Mutating a nanobody against a DUF3303 domain-containing protein

The site on this DUF3303 domain-containing protein from Actinomycetota posed a mixed chemical problem. Its helical surface set hydrophobic side chains among charged ones, beside a stretch of strand. A binder had to cover the greasy parts without stranding polar groups away from water.

Target sequence: MADSVLLFGWGVPIPGRETKALQVFGEAVEYFARLERDGRIEGMEPMLLEEHGGDLGGFFLIRGDHDGLAGLRGDDEFQRMVARAGLVVSNVGVVAGMTGERLQRLMAMWQEQVAELAEPAAMTAHA

Starting nanobody: EVQLVESGGGVVQPGGSLRLSCVASRINIGLSIIAWYRQTPGNQRDWLATIDILGSTTYADSVKGRFTVSRDNAKNTVYLQMNSLRPEDTALYYCRDLLTNYWGQGTLVTVSS

Predicted complex (target, then binder):
């Protein structure tokens, strides 16, 4: 089961490059479909956001295991796709996230740190 | 809800041809990316061909030159023309909308003498 994601986000097509943006979007969707077929990712869901005045207009939510997605980010083909996207849409960014059991562990760690920060300083220094 | 319905499967002799149809409802296939897959018992679904929003097509090496994907936006339909069919093309054939991840139910193609 996937415990990690990549959020591959973008803003809007760069004015004058709308057709190229559609071309690159299709290339990306086919690329991730191939990665899914090859077992490198569990899946990818594309999403377009309604107009809201902010910088995020759409994203691919890419699901997989932690090590697989970390390796994907270093892959030459993936990096080429990010570069192509940046030439046709604004505000391209890729960020990793945690889900499932990894999210549960993150929440437990946060709760521990919240409790530690709420303690008097003398007590946290020696706990 | 989104539906994709394949049709046109059947029994043909080796060397024969079939045209499969994938009719969509509740989505506009002219604004989507549609792919064809096939599956034999006990195996994963194999990708065959894709047609993107701009009408650009790509094919797996195993079917390149024999299969052709096309689209009729007025009928909200994607086609897979399969020529020079071989016994190893026997499979359940599916279409998939890569933007919504919906699959059709499949249509059976049997190539036998």
């Amino acid at each position: 089961m996937a415990d990690s994601v990549l959020l591959f986000g973008w803003g809007v097509p760069i004015p004058g490059r709308e057709t190229k943006a559609l071309q690159v979007f299709g290339e990306a969707v086919e690329y991730f479909a191939r990665l899914e077929r090859d077992g490198r990712i569990e899946g990818m869901e594309p999403m377009l956001l309604e107009e809201h005045g902010g910088d995020l207009g759409g994203f691919f939510l890419i699901r997989g295991d932690h090590d697989g997605l970390a390796g994907l980010r270093g892959d030459d083909e993936f990096q080429r796709m990010v570069a192509r996207a940046g030439l046709v849409v604004s505000n391209v960014g890729v960020v990793a996230g945690m889900t499932g059991e990894r999210l549960q562990r993150l929440m437990a760690m946060w709760q521990e740190q919240v409790a530690e920060l709420a303690e008097p300083a003398a007590m946290t220094a020696h706990a | 809800e989104v539906q994709l319905v394949e049709s046109g499967g059947g029994v043909v002799q080796p060397g024969g041809s079939l045209r499969l149809s994938c009719v969509a409802s509740r989505i506009n296939i002219g604004l989507s990316i549609i792919a064809w897959y096939r599956q034999t018992p006990g195996n994963q679904r194999d990708w065959l061909a894709t047609i993107d929003i701009l009408g650009s097509t790509t094919y797996a090496d195993s079917v390149k030159g024999r299969f052709t994907v096309s689209r009729d936006n007025a009928k909200n339909t994607v086609y897979l023309q399969m020529n020079s069919l071989r016994p190893e093309d026997t499979a359940l054939y599916y279409c998939r909308d890569l933007l919504t991840n919906y699959w059709g139910q499949g249509t059976l193609v049997t190539v036998s003498s």

All structures and outcomes here were computed predictions, untested by experiment. Numbering runs sequentially along each chain, without an antibody scheme. Each variant mutated the parent, the best nanobody so far, and its mutations were carried forward only where stated.

1. Versus the parent, I33T+D52N+L98F was predicted to be the weaker binder. I33 in CDR1 had packed against target F25 and V29, and L98 in CDR3 against target V29 and A33, while D52 in CDR2 had no steady contact. The variant had no reliable pose, but polar threonine and bulky phenylalanine could each have disturbed that hydrophobic fit.

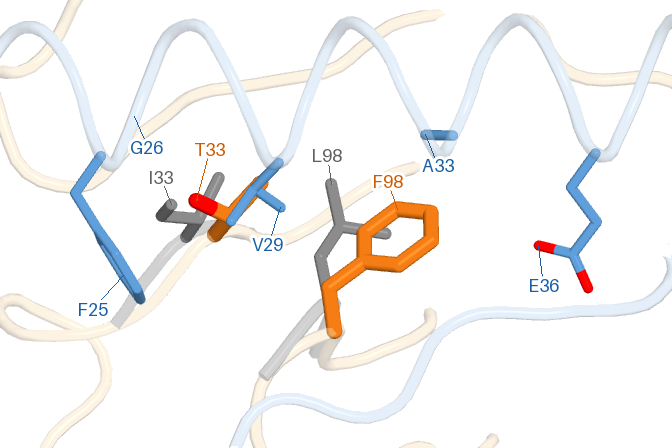
L98F and I33T near target F25, V29 and A33, with old side chains gray, new ones orange and target residues blue. Throughout, dashed lines are the polar contacts of just the one model drawn; some don't hold up in repeat predictions, and the text doesn't count them.

2. T50K+L54H+L99I was predicted to associate far less readily than the parent, and could not be placed confidently. In CDR2, T50 had rested against target E30, and L54 against target T19, L22 and Q23. L99 in CDR3 had covered target F25 and V29. With three contact points altered, the cause remained open.

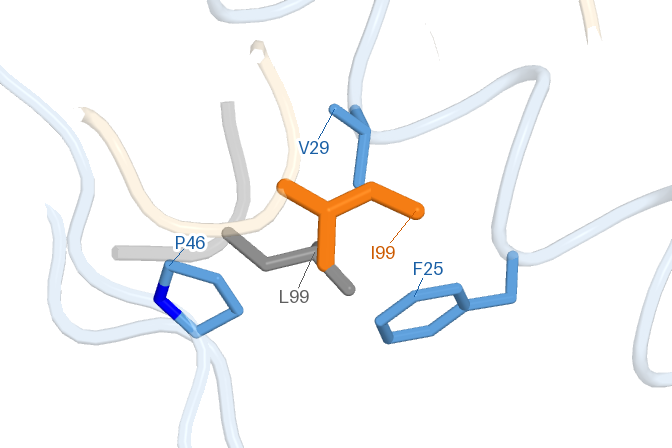
L99I beside target F25, V29 and P46.

3. Taken together, T50H+L99F+N101K appeared to strongly disfavor modelled binding, leaving no dependable pose. Besides T50 and L99, this replaced N101 in CDR3, which had hydrogen-bonded to the backbone of target M44. All three replacements were larger, so crowding was plausible.

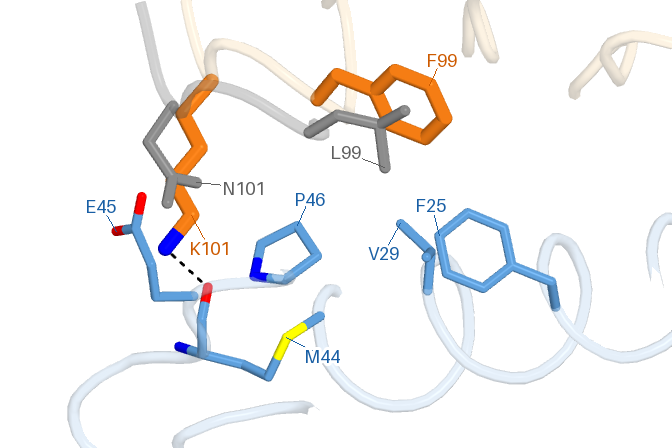
L99F and N101K near target F25, V29 and M44.

4. R96L probably matched the parent in predicted affinity. R96 in CDR3 had formed a salt bridge with target E36, whereas leucine made no steady contact. Nanobody Y37 gained packing against target R37, so either that compensated or the bridge contributed little.

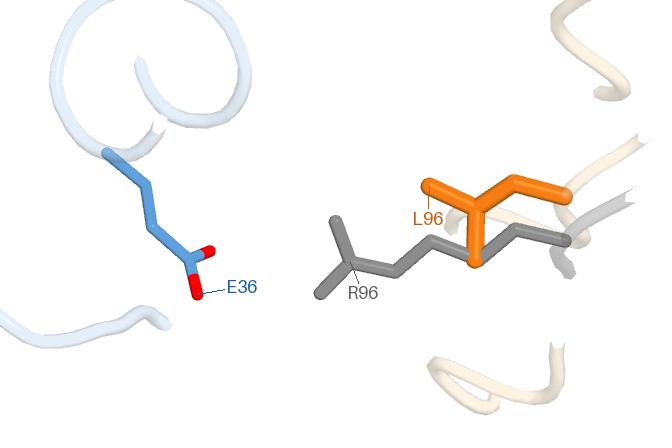
R96L beside target E36.

5. I29V+S56K+N101Q was expected to associate about as readily as the parent. Position 29 in CDR1 had no steady contact with either side chain, the new K56 in CDR2 only grazed target E27, and Q101 kept the bond to target M44. The interface had changed little.

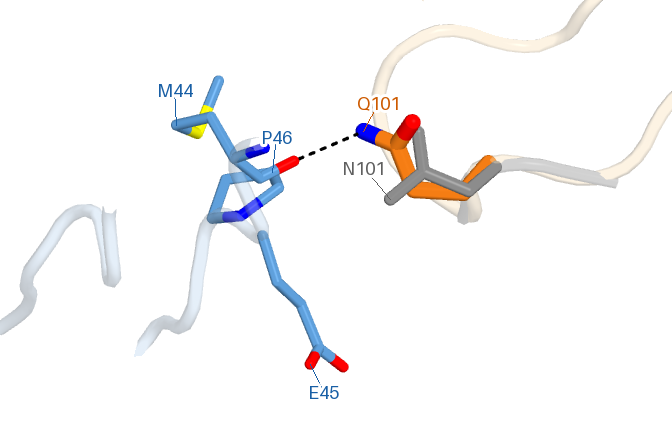
N101Q beside target M44, E45 and P46.

6. As a set, D52N+T57L+T58N appeared to favor computed binding, and it became the parent. In CDR2, N52 now brushed target E30, N58 preserved threonine's hydrogen bond to it, and position 57 still lacked steady contact. Nanobody I53 gained target L22, while I33 lost target F25 and L54 lost target T19. Removing a negative charge near the glutamate may have helped, although D52N was not isolated.

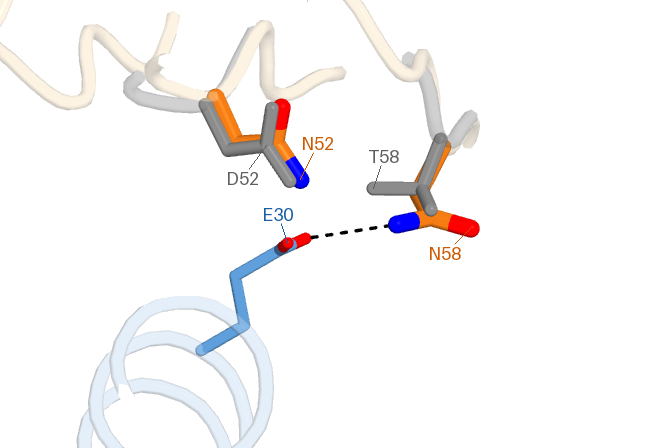
T58N and D52N around target E30.

7. Against this parent, G30R+N58T+N101Q was predicted to be the weaker binder. Position 30 in CDR1 made no steady contact before or after, and the hydrogen bonds to target E30 and M44 both survived. The contacts did not explain the decline.

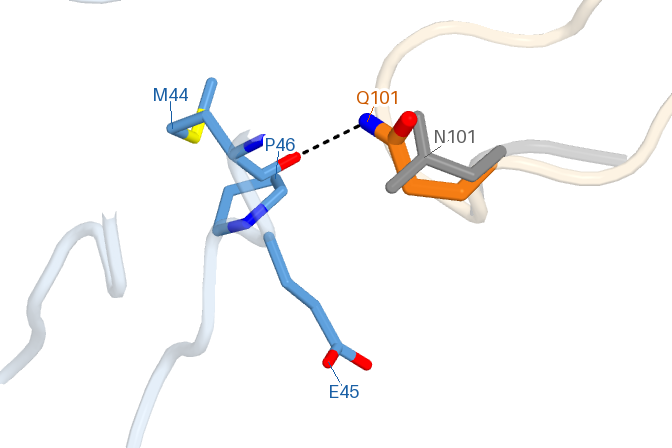
N101Q near target M44, E45 and P46.

8. N58D+L98S+L99F was modelled as associating far less readily, with no trustworthy pose. Aspartate put a negative charge where N58 had bonded to target E30, serine removed most of the side chain covering target V29 and A33, and phenylalanine enlarged its neighbor. Any of these could have hurt.

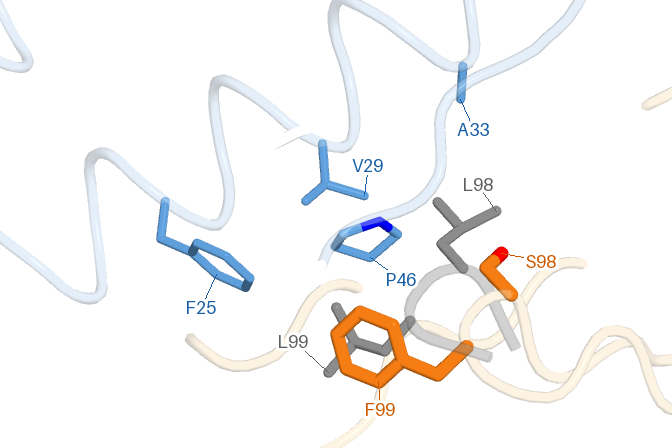
L99F and L98S near target F25, V29 and A33.

9. Taken on its own, N101Q appeared to disfavor predicted binding. Glutamine still bonded to the backbone of target M44, so the contacts offered no explanation. Its extra methylene may have made the same bond costlier to hold, an effect possibly masked in variant 5.

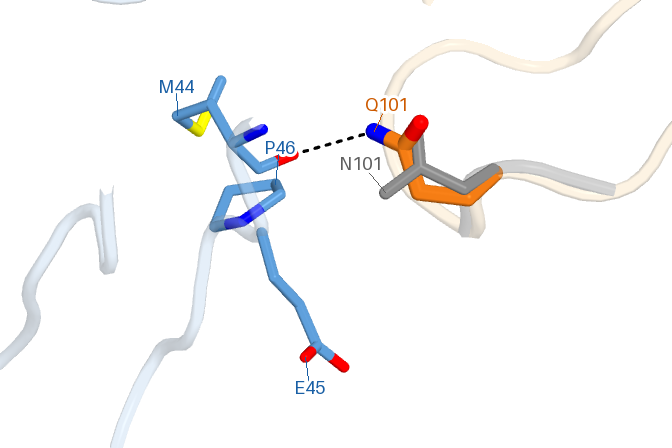
N101Q alongside target M44, E45 and P46.

10. Versus the parent, I53M was predicted to be the stronger binder, and it was carried forward. In CDR2, I53 had been packing against target L22, whereas methionine reached both L22 and F25. Its longer, flexible side chain probably covered this hydrophobic patch more fully.

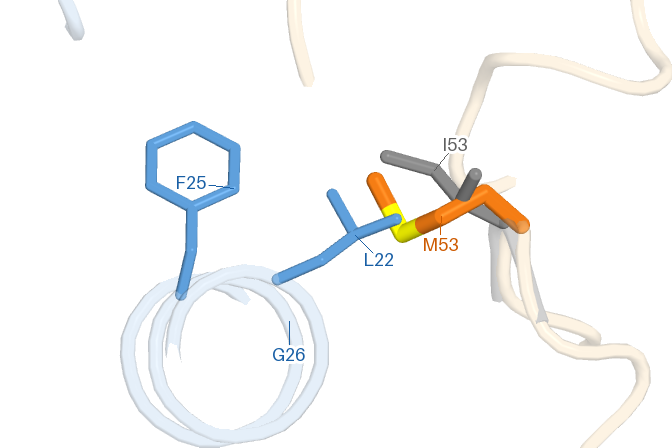
I53M beside target L22, F25 and G26.

11. I33K+N52S+L99H was expected to associate far less readily than the parent and had no convincing pose. I33 had lain against target G26 and V29, N52 had skimmed target E30, and L99 had covered target F25 and V29. Lysine and histidine probably suited those nonpolar surfaces poorly.

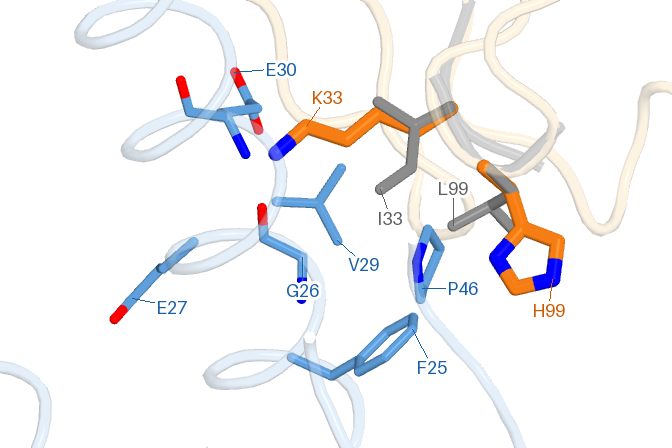
L99H and I33K, laid onto the earlier design's pose, near target F25, G26 and V29.

12. In combination, M53E+L54F+N58S appeared to disfavor modelled binding. F54 kept leucine's contacts with target L22 and Q23, but E53 only grazed target L22 and G26, giving up F25. S58 lost the hydrogen bond to target E30. A carboxylate was likely a poor cover for the hydrophobic patch, though its share was uncertain.

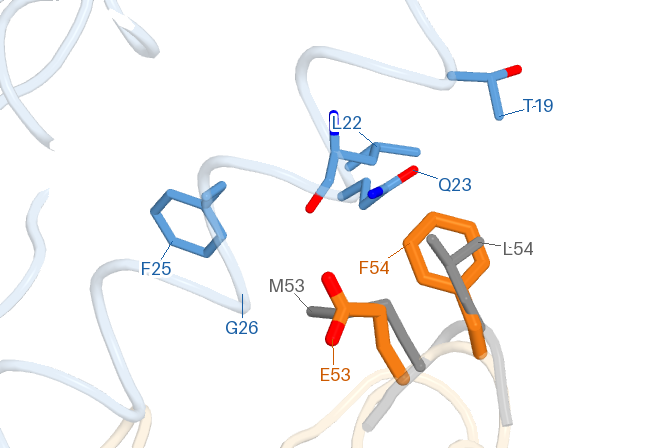
L54F and M53E near target L22, Q23 and F25.

13. N101Q, now tried on the parent carrying M53, was again predicted to be the weaker binder. The bond to target M44 persisted as before, suggesting a preference for the shorter amide that the contacts did not reveal.

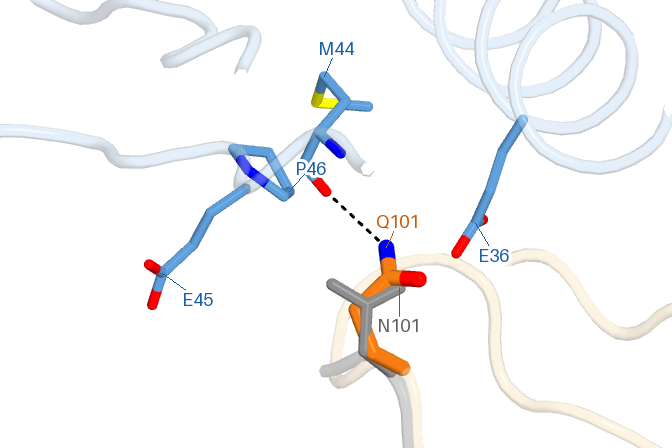
N101Q with target E36, M44, E45 and P46.

14. L98V was predicted to associate far less readily than the parent, and no reliable pose remained. This single mutation isolated the leucine that had packed against target V29 and A33. Valine is also hydrophobic but is shorter and branches nearer the backbone, so reach and shape apparently mattered.

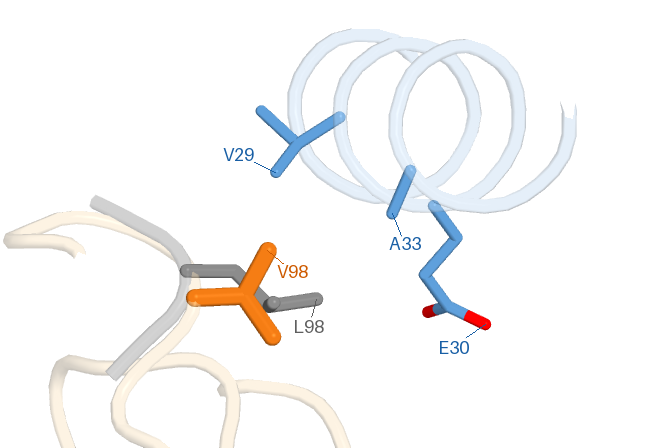
L98V beside target V29, E30 and A33.

15. Taken together, I33V+N52R+N101R appeared to disfavor computed binding. R52 turned a glancing contact with target E30 into a salt bridge, and nanobody T50 and N58 gained a hydrogen bond and packing there, respectively. R101 traded the target M44 bond for packing and a salt bridge with target E45, while V33 now only brushed target G26 and V29. The new charge pairs, costly to strip of water, perhaps failed to repay those losses.

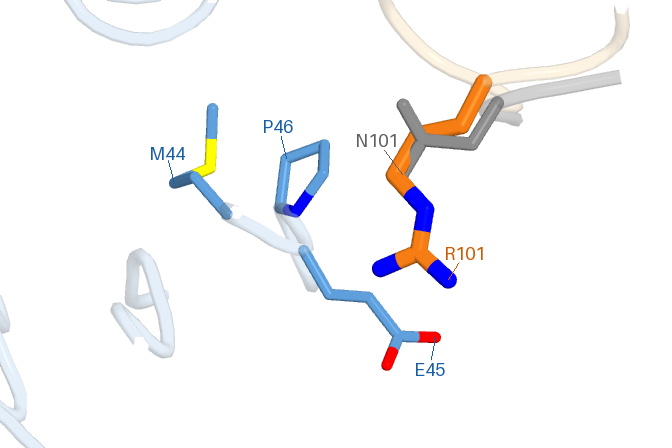
N101R near target M44, E45 and P46.

16. Versus the parent, T50I+L54I+L99D was predicted to be a much weaker binder, without a dependable pose. The isoleucines altered side chains that had met target E30, L22 and Q23. Aspartate put a charge where L99 had covered target F25 and V29, a likely but unproven culprit.

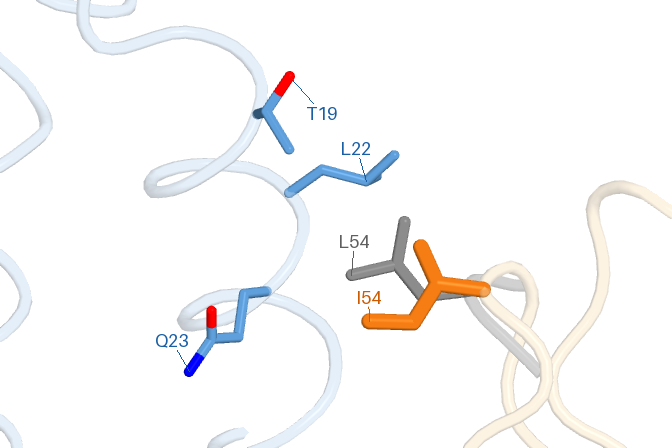
L54I, laid onto the earlier design's pose, near target T19, L22 and Q23.

17. G30R+M53Y+N58T was expected to associate more readily than the parent, and it took the parent's place. Y53 kept methionine's packing on target L22 and F25, added G26, and hydrogen-bonded to the backbone of L22 and G26. R30 made no steady contact. T58 now only skimmed target E30, but nanobody N52 bonded to that glutamate and I33 packed against it, while L54 lost target L22. Tyrosine's ring and hydroxyl offered the likeliest explanation, although M53Y was never tested alone.

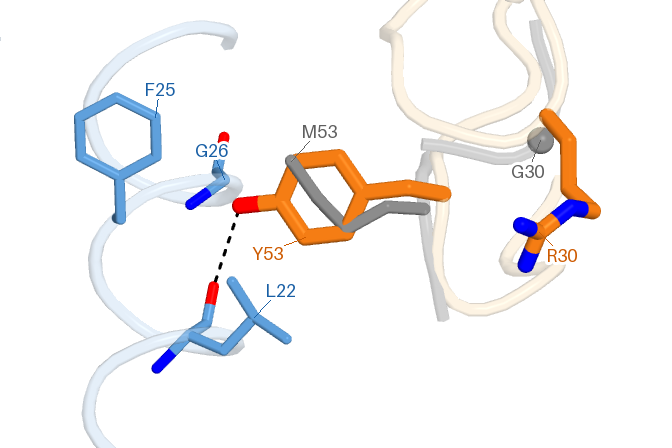
M53Y and G30R, with target L22, F25 and G26.

18. As a group, Y53Q+L98F+L99V appeared to strongly disfavor predicted binding, and the pose became uncertain. It removed the aromatic ring from target L22, F25 and G26 and reshaped both leucines over target V29, so no single cause could be assigned.

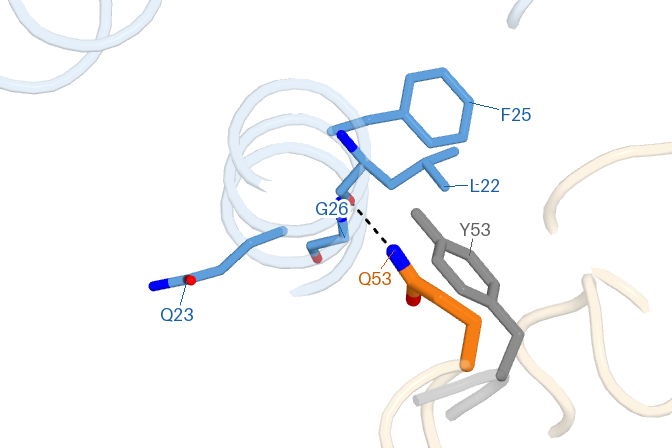
Y53Q near target L22, F25 and G26.

19. Versus the parent, N52D+Y53Q+N101Q was predicted to be a far weaker binder. D52 replaced the hydrogen bond to target E30 with a nearby like charge. Q53 kept its packing and backbone bond at target L22 but lost F25 and G26, while Q101 still bonded to target M44. Nanobody L54 regained target L22 and T58 bonded to target E30, which I33 no longer packed against. Repulsion and reduced coverage probably both contributed.

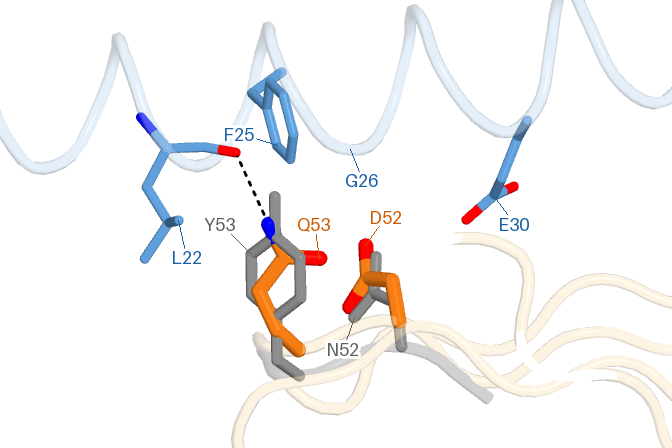
Y53Q and N52D near target L22, F25, G26 and E30.

The best design was variant 17, carrying G30R+D52N+I53Y+T57L relative to the start, with position 58 back to threonine. It was predicted to bind far better than the starting nanobody, although its interface was modelled with only moderate confidence.

Final nanobody: EVQLVESGGGVVQPGGSLRLSCVASRINIRLSIIAWYRQTPGNQRDWLATINYLGSLTYADSVKGRFTVSRDNAKNTVYLQMNSLRPEDTALYYCRDLLTNYWGQGTLVTVSS

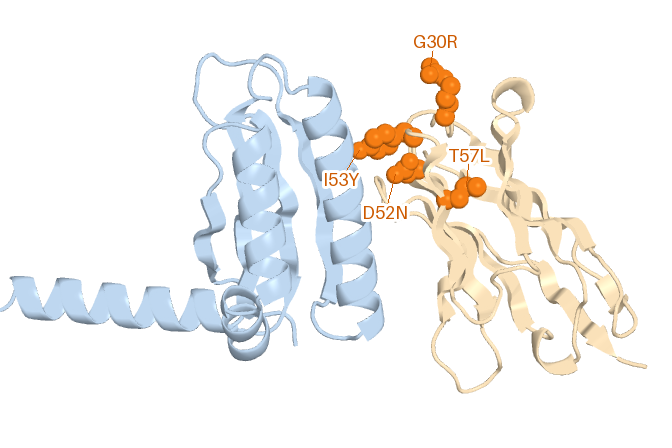
The final complex, with the target pale blue, the binder pale orange and side chains differing from the start as orange spheres.

The predictions favored close hydrophobic cover of target L22, F25, V29 and A33. Nanobody position 53 did best with a large side chain, methionine or, in the final combination, tyrosine that also bonded to the backbone. Position 98 needed leucine's shape, with even valine disfavored. I33 and L99 seemed worth keeping, although they were only ever changed alongside other residues.

Around this core, the predictions favored neutral polar partners: N52 for target E30, with T50 packed alongside, and N101 for the backbone of target M44. The salt bridge from R96 to target E36 appeared dispensable, and the variant that added two more bridges fared worse. The changes to avoid, on these predictions, were charges over the hydrophobic patch, acidic side chains beside target E30, reshaping of the CDR3 leucines and lengthening of N101.